Researcher: A histidine sits on a strand of this target, between acidic residues and hydrophobic helices. The target is a polymerase beta nucleotidyltransferase domain-containing protein from Clostridia, with this sequence: MVDVAVRSQIEHIAREYAKLISKEMKVEGVYLFGSYVKGDYSEDSDIDIAVISDEFVGDIIEDTFKLMKLRRKVDNRIEPHPIKKNDLNEPFIKEILGKSLRID

The starting binder is this nanobody: QVQLQESGGGLVQAGDSLRLSCTTSGSTFGFHGMGWFRQAPGEEREFGASIRAGGRTKYADSVKGRFTISRDNAKNTVYLQMNSLKAEDTAVYYCAASRLSSNLPRGEYDYWGQGTQVTVSS

Structure prediction before any mutation:
Amino acid sequence: MVDVAVRSQIEHIAREYAKLISKEMKVEGVYLFGSYVKGDYSEDSDIDIAVISDEFVGDIIEDTFKLMKLRRKVDNRIEPHPIKKNDLNEPFIKEILGKSLRID
Amino acid sequence: QVQLQESGGGLVQAGDSLRLSCTTSGSTFGFHGMGWFRQAPGEEREFGASIRAGGRTKYADSVKGRFTISRDNAKNTVYLQMNSLKAEDTAVYYCAASRLSSNLPRGEYDYWGQGTQVTVSS
């Protein structure tokens, strides 16, 4: 069960973050997933955001830290997940994104 | 197919330390989240620790200060350093990994290992 006010706040945070990313790279899509979408969040929950781009180099650590530099200007709870377009065919990624909210 | 294999379990005395390892097989570059869960006999599997690609870690209250999760992406390995072990830490420990991680204690983990037994005697 997700509080409408909480969902709206989290979506606003995610949209502001997506704007900052788009200034630095071409973004194919931005998705909110995890506890704030499922409704089982807590005070300690991160804001899980998937970012789709072909500009990622393919090293999960390097690509994640690239995105992490931008979250300081928005909300430190943001946990970005870089995804290359070619990875969208993986079954688990399809499943999770099918349960996600597109925010861009 | 991705497989996770835990190792490093065994029988130890209370107060001892033990380091668990979890390695992946197959093409596993790019797991965003990795974690450790445990299950004592007759109990439900419970969250122990997790680590995300950005370095953020999370621990169950029962292990905070005693357990440390870390990852070595070059070796496709996640570790659980367990210090000051207690009898109640006796359990089968499971490694978990996901291409996309979530913030929940259980998380949304795609891949699970077979488990490794840790037994702590008094």
């Amino acid at each position: 069960m997700v509080d409408v006010a909480v969902r709206s706040q989290i979506e606003h945070i995610a949209r502001e973050y997506a704007k900052l990313i788009s200034k630095e790279m071409k973004v194919e899509g931005v998705y909110l997933f995890g506890s704030y979408v499922k409704g089982d969040y807590s005070e300690d929950s991160d804001i899980d955001i998937a970012v789709i781009s072909d500009e990622f180099v393919g090293d999960i650590i390097e690509d994640t830290f690239k995105l992490m530099k931008l979250r300081r200007k928005v909300d430190n709870r943001i946990e970005p997940h870089p995804i290359k377009k070619n990875d969208l065919n993986e079954p688990f990624i399809k499943e999770i994104l099918g349960k996600s909210l597109r925010i861009d | 197919q991705v497989q996770l294999q835990e190792s490093g379990g065994g029988l130890v005395q209370a107060g001892d330390s033990l380091r668990l390892s979890c390695t992946t097989s197959g093409s596993t570059f790019g797991f965003h989240g990795m974690g450790w869960f445990r299950q004592a006999p007759g109990e439900e599997r419970e969250f122990g620790a997790s680590i995300r690609a950005g370095g953020r870690t999370k621990y169950a209250d029962s292990v905070k200060g005693r357990f440390t999760i870390s990852r070595d992406n070059a070796k496709n390995t996640v570790y659980l350093q367990m210090n000051s072990l207690k009898a109640e830490d006796t359990a089968v420990y499971y490694c978990a990994a996901s291409r996309l991680s979530s913030n929940l204690p259980r998380g949304e983990y795609d891949y699970w290992g077979q488990g490794t037994q840790v037994t702590v005697s008094s």

How do they meet?

Modeller: Every structure and binding effect here is a model prediction, not an experimental finding. Numbering runs sequentially along each chain, without an antibody scheme. The histidine, target H81, touches binder H32 in CDR1 and L100 and S101 in CDR3. In CDR2, binder R52 and R56 pair with target aspartates. Each round mutates the template, the best binder so far.

Researcher: Is A53V deleterious to binding?

Modeller: No, it is predicted to be advantageous, and becomes the template. In CDR2, alanine reaches only target T64, while valine also meets I61 and F65, probably covering that hydrophobic helix better. Binder F29 gains a backbone hydrogen bond with target I60, though some CDR3 contacts lapse.

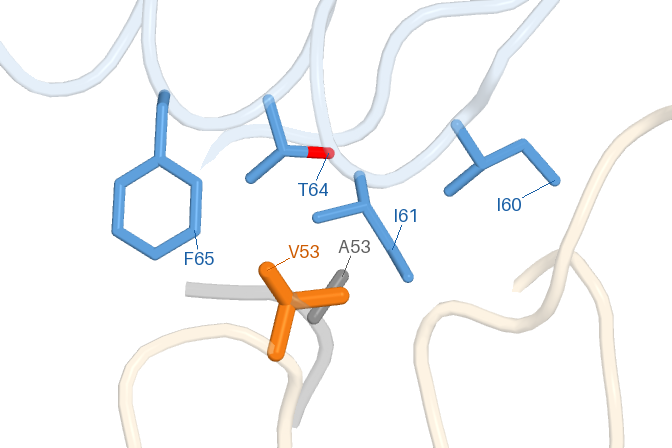
A53V beside target I60, I61, T64 and F65, with the old side chain gray, the new one orange and target residues blue. Each close-up shows one of several predicted models, with close polar atoms joined by dashes; the text goes by what most predictions agree on, which may be fewer bonds.

Researcher: True or false: F29R+D110Q would cost some binding.

Modeller: False; predicted binding rises, and both join the template. In CDR1, R29 keeps the backbone bond, rests against target I60 and adds salt bridges to D87 and E90. In CDR3, Q110 lies on target F92 as aspartate did. The bridges are a plausible cause, but neither mutation is isolated.

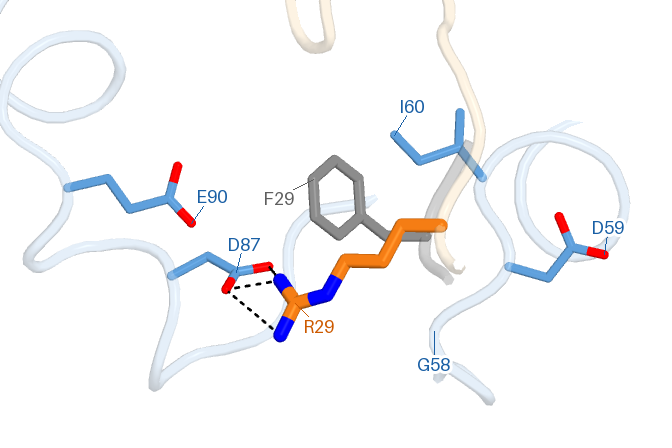
F29R with target I60, D87 and E90.

Researcher: Would R56G+L100S be a gain or a loss?

Modeller: A large predicted loss. Glycine gives up R56's salt bridges to target D46 and E79 and its bonds to the N76 and R77 backbone. L100 fills a largely hydrophobic pocket of target F33, H81, I83, I93 and I96, whereas small, polar serine meets only F92. Either could be responsible.

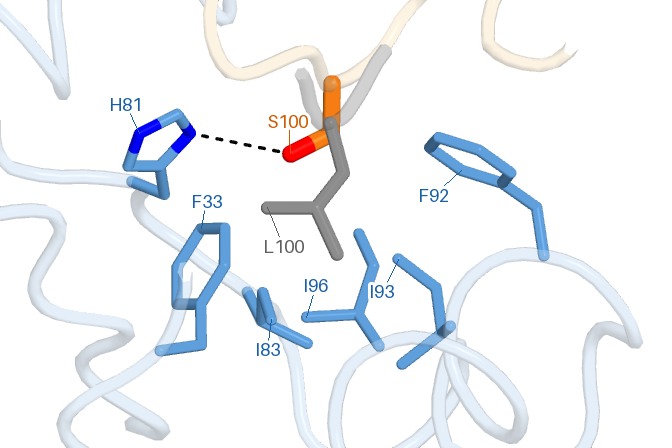
L100S with target F33, H81, I83, F92, I93 and I96.

Researcher: Should I prioritize R52Q+L100D?

Modeller: No; predicted binding falls sharply. Neutral glutamine replaces R52's salt bridges to target D46 and D48 with a hydrogen bond to D46. D100 touches only target F92 and I96, presumably because burying a charge in the pocket is costly.

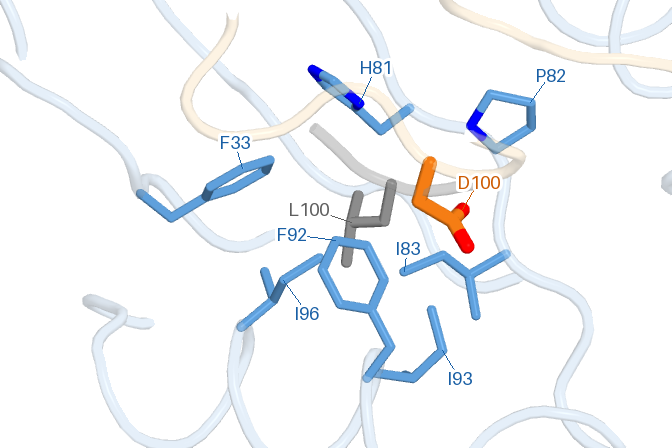
L100D with target F33, H81, I83, F92, I93 and I96.

Researcher: What is the expected outcome of H32S?

Modeller: Binding is likely much impaired. Binder H32 fits against target I60, E79 and H81 and hydrogen-bonds to the P80 backbone. Serine only grazes I60 and H81, apparently too short to fill the space or make that bond.

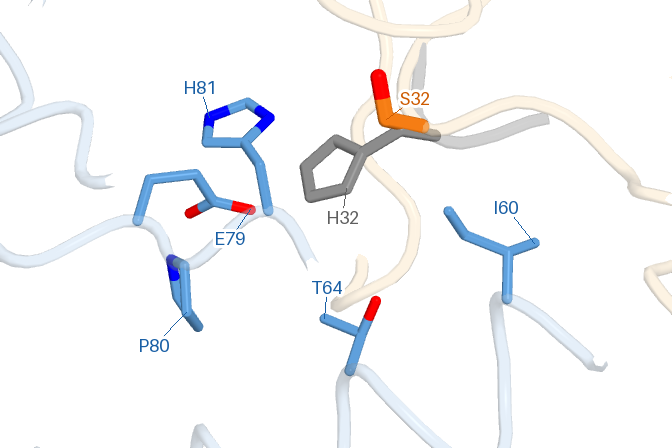
H32S with target I60, E79, P80 and H81.

Researcher: Is G54D+L100K deleterious?

Modeller: Yes, severely so in the prediction. G54, in CDR2, originally brushes target F65 and M68, and L100 occupies the pocket. Both mutations bring charge to hydrophobic surroundings, but the variant has no reliable placement, so its contacts cannot explain the result.

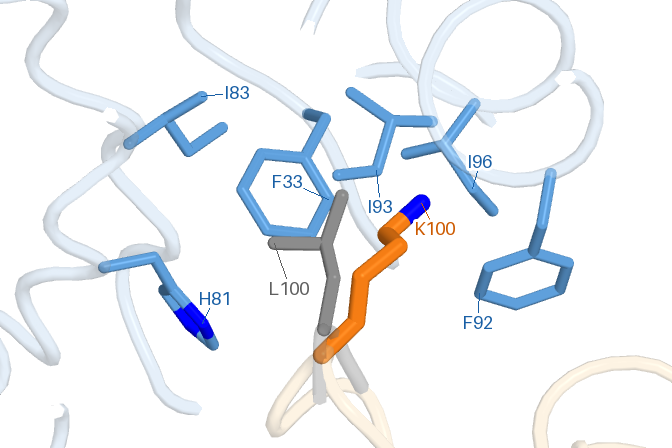
L100K, laid onto the template's pose, with target F33, H81, I83, I93 and I96.

Researcher: True or false: G54N+L100H would cost some binding.

Modeller: True, predicted binding drops. N54 gains contact with target M68 and a hydrogen bond to E79. H100 bonds to target H81 and the P82 backbone and still touches I83 and I93, but loses F33 and I96. The new polar bonds may not repay the lost hydrophobic packing.

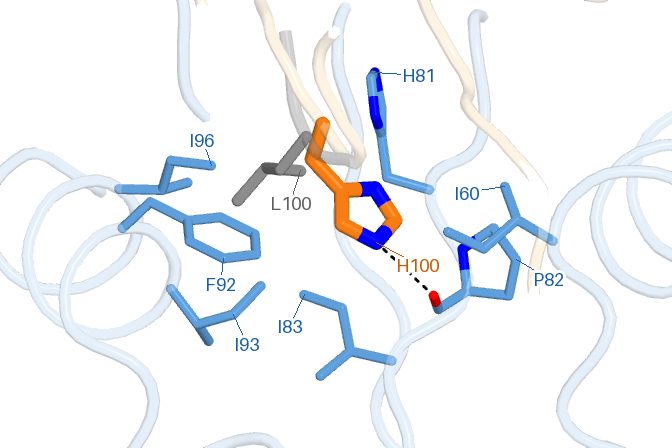
L100H with target H81, P82, I83, I93 and I96.

Researcher: Would H32L+R99Y be a gain or a loss?

Modeller: A heavy predicted loss. L32 touches target I60, T64 and H81, but its side chain cannot hydrogen-bond to P80. In CDR3, Y99 trades arginine's salt bridges with target D87 and E90 for contact with F92. Binder R52 also loses its bridge to target D48, so the blame is hard to assign.

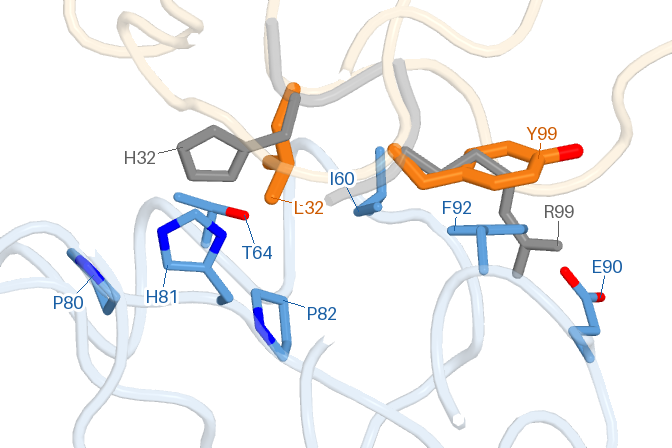
H32L+R99Y with target I60, T64, P80, H81, E90 and F92.

Researcher: Should I prioritize K58Y?

Modeller: No particular reason; predicted binding is about unchanged, so the template stays. In CDR2, lysine has no consistent partner, while tyrosine hydrogen-bonds to target D46. Binder V53 meanwhile loses target F65. An extra hydrogen bond need not bring a net benefit.

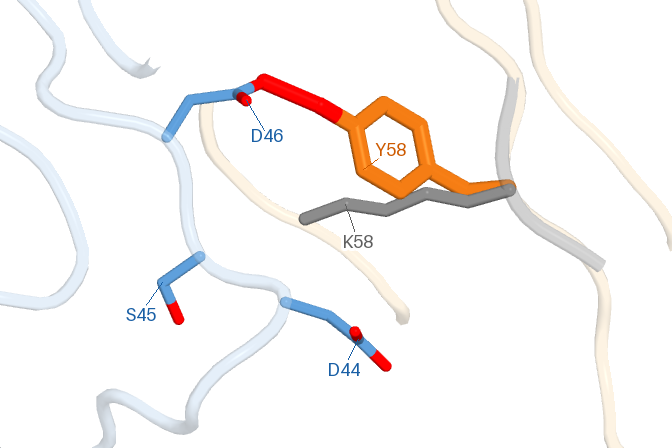
K58Y with target D44, S45 and D46.

Researcher: What do you expect from R56I+L100V?

Modeller: Binding is likely far weaker. I56 has no lasting contact, abandoning arginine's polar network around target D46. V100 retains target F33, H81 and I96 but misses I83 and I93. Valine may be too short, though the loss at 56 confounds that reading.

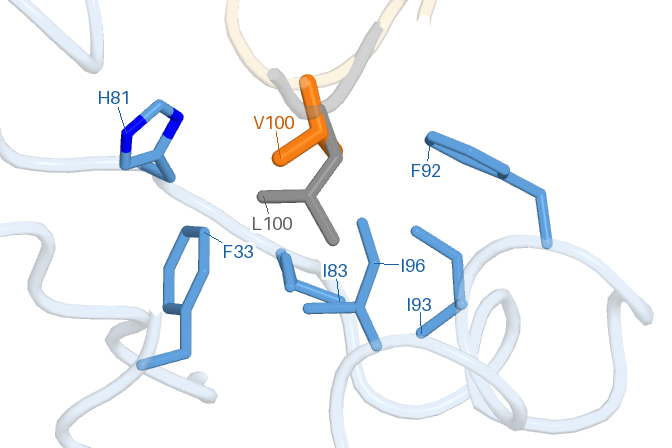
L100V with target F33, H81, I83, I93 and I96.

Researcher: Is G30S+G54P deleterious?

Modeller: Yes, the predicted harm is large. In CDR1, S30 meets target I60 more closely than glycine, while P54 only skims M68. Binder R29 loses its backbone bond to target I60 and its D87 bridge, and binder H32 its bond to target P80. Replacing flexible glycines may distort the loops.

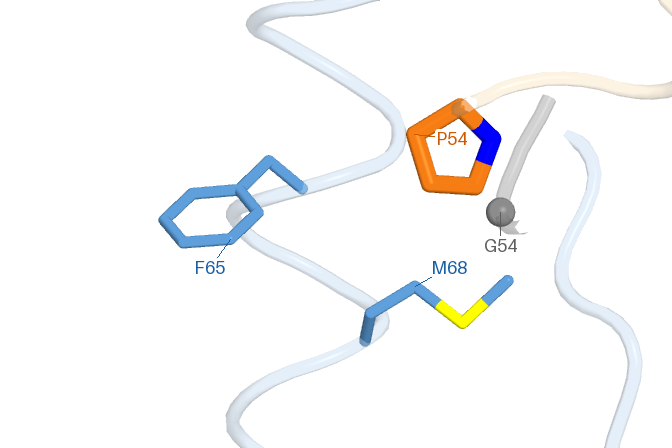
G54P with target F65 and M68.

Researcher: True or false: R52D+S101G would cost some binding.

Modeller: True, much predicted binding is lost. D52 forfeits the bridges to target D46 and D48 and puts negative charge near E79. G101 makes a backbone bond to target H81, which serine only brushed. Charge reversal in an acidic patch seems the likelier cause.

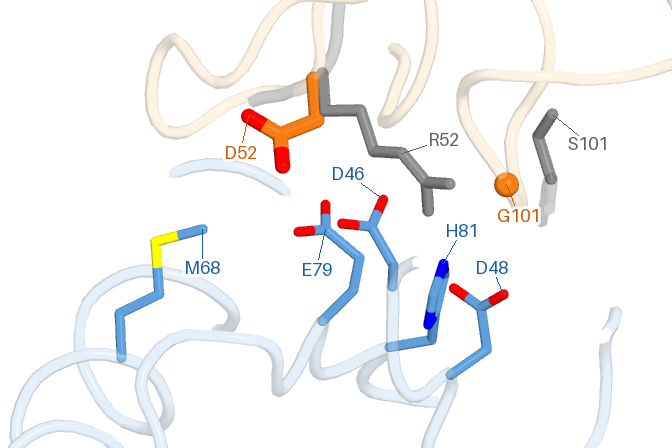
R52D+S101G with target D46, D48, E79 and H81.

Researcher: Would R99E+L100G be a gain or a loss?

Modeller: A steep predicted loss. E99 cannot pair with acidic target D87 and E90 as arginine does. G100 has no side chain to fill the pocket, and merely grazes target H81, F92 and I96.

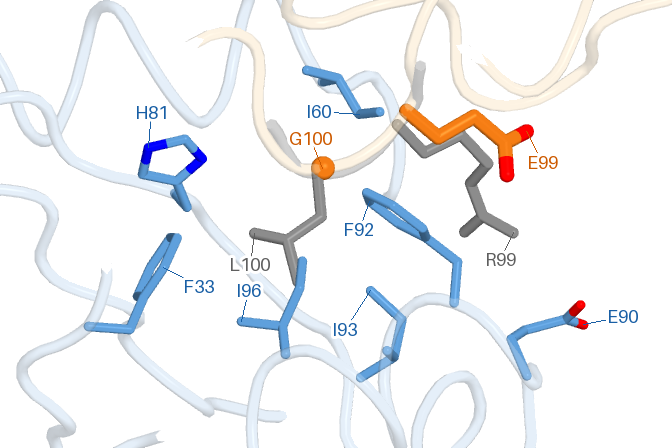
R99E+L100G with target F33, H81, E90, F92, I93 and I96.

Researcher: Should I prioritize L100E+S102L?

Modeller: No; predicted binding falls a long way. Like aspartate, E100 touches only target F92 and I96. Next door in CDR3, S102 has faint contacts, including target F33 and D48, and leucine holds none steadily. The vacated pocket probably matters more.

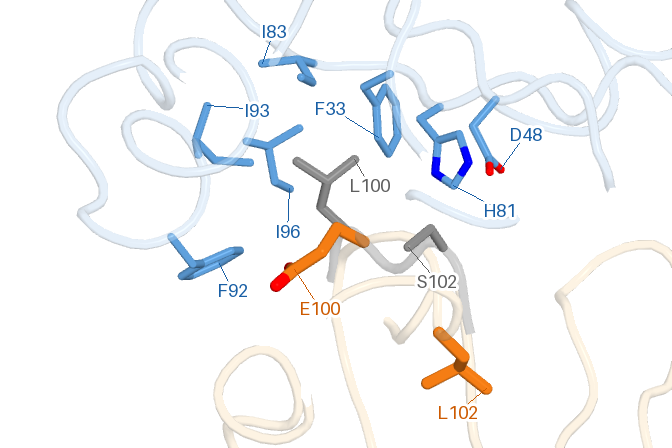
L100E+S102L with target F33, D48, H81, F92 and I96.

Researcher: What is the expected outcome of G54S+R99S?

Modeller: Binding is likely improved, and both enter the template. S54 rests on target M68 and hydrogen-bonds to E79, much as asparagine did alongside L100H. S99 surrenders the bridges to target D87 and E90, while binder S98 gains target F92. Binder R29 still pairs with those acids, perhaps making R99 redundant. Neither mutation can be credited alone.

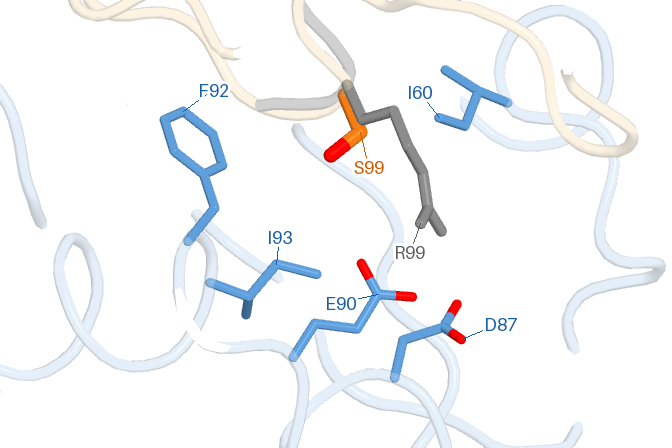
R99S with target I60, D87, E90, F92 and I93.

Researcher: Is G30M+N103Q deleterious?

Modeller: Yes, predicted binding weakens. M30 reaches target I61, but binder R29 loses its hold on target I60 and D87, much as with G30S+G54P. In CDR3, N103 lies against target S45 and D46 and bonds to D48 through its backbone. The longer glutamine only brushes D46 and D48.

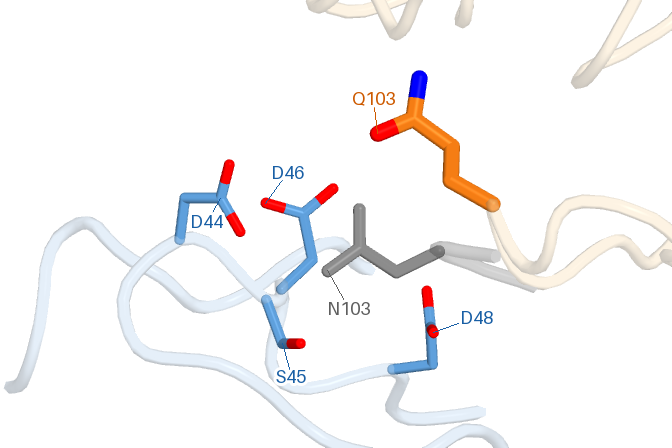
N103Q with target S45, D46 and D48.

Researcher: True or false: R56H+E108R would cost some binding.

Modeller: False; predicted binding is retained, and the template stays. H56 keeps target D46 through a hydrogen bond, losing the salt bridge and backbone bonds but avoiding arginine's like charge near R71. In CDR3, E108 touches target F92 and I96 and pairs with K99. R108 instead pairs with target E95, while nearing positive K38. These trades may cancel.

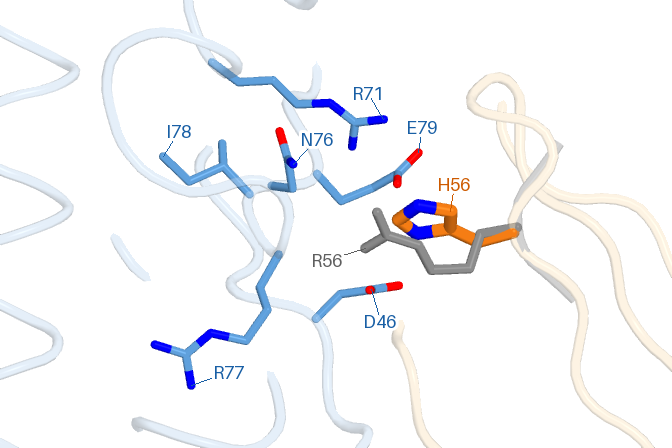
R56H with target D46, R71, N76 and R77.

Researcher: Would L100I+Q110N be a gain or a loss?

Modeller: Neither, by prediction, so neither mutation is kept. In this template L100 touches target H81, I83, I93 and I96. Isoleucine loses I83 but adds F33, F92 and L97, and N110 stays on target F92. A hydrophobic side chain of leucine's size seems to serve as well.

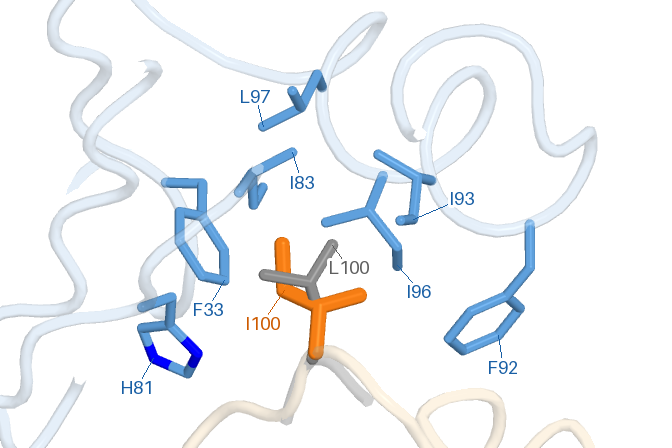
L100I with target F33, H81, I83, F92, I93, I96 and L97.

Researcher: Should I prioritize S102Q+E108N?

Modeller: No particular reason; predicted binding holds level, and the template stands. Q102 meets target F33, where serine only skims G34 and D48. N108 loses the bridge to target K99 and nearly all packing on F92 and I96. Either the effects offset or both positions matter little.

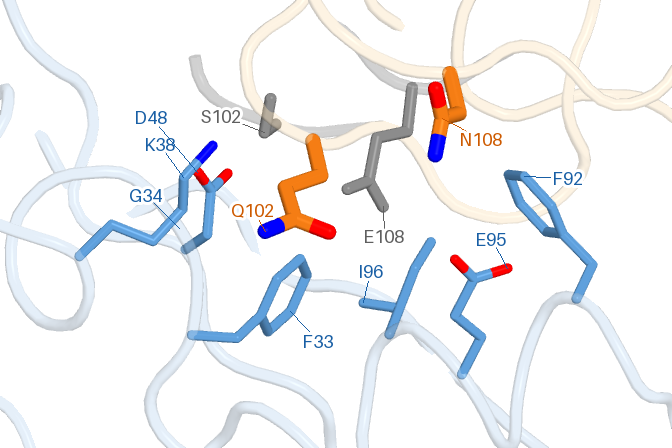
S102Q+E108N with target F33, G34, D48, F92 and I96.

Researcher: Which design comes out best?

Modeller: The one carrying F29R+A53V+G54S+R99S+D110Q, predicted to bind far better than the start, with a confidently modelled interface. Its sequence is: QVQLQESGGGLVQAGDSLRLSCTTSGSTRGFHGMGWFRQAPGEEREFGASIRVSGRTKYADSVKGRFTISRDNAKNTVYLQMNSLKAEDTAVYYCAASSLSSNLPRGEYQYWGQGTQVTVSS

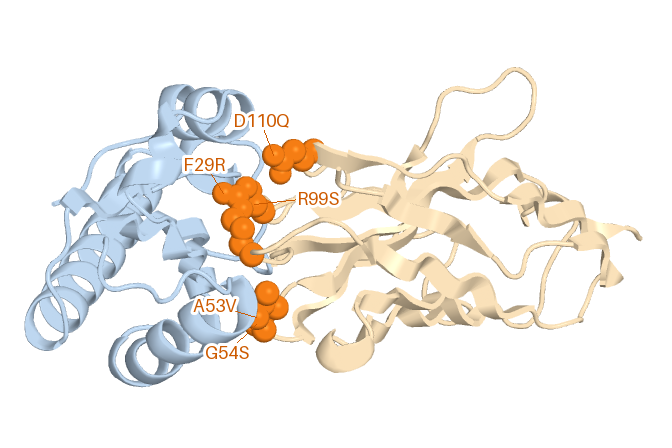
The final complex, with the target pale blue, the binder pale orange and side chains that differ from the start as orange spheres.

Researcher: What does this target want from a binder?

Modeller: The predictions favor histidine at binder 32, against target H81 and bonded to the P80 backbone, and valine at 53, on the helix bearing I61, T64 and F65. Each rests on a single mutation.

The other preferences are inferred from paired mutations. Binder 100 suits leucine or isoleucine in the pocket around target I93 and I96. The target's acids favor arginine at 52, facing D46 and D48, and at 29, facing D87 and E90. Position 56 appears to need a polar partner for target D46, either arginine or histidine. Serines at 54 and 99 work together, and N103 is worth keeping. Binder 58, 102, 108 and 110 look more tolerant.

The predictions argue against small, polar or charged residues at 100, shrinking H32, and an acid at 52. They also discourage replacing G30, since both variants that do so loosen binder R29's grip on the target.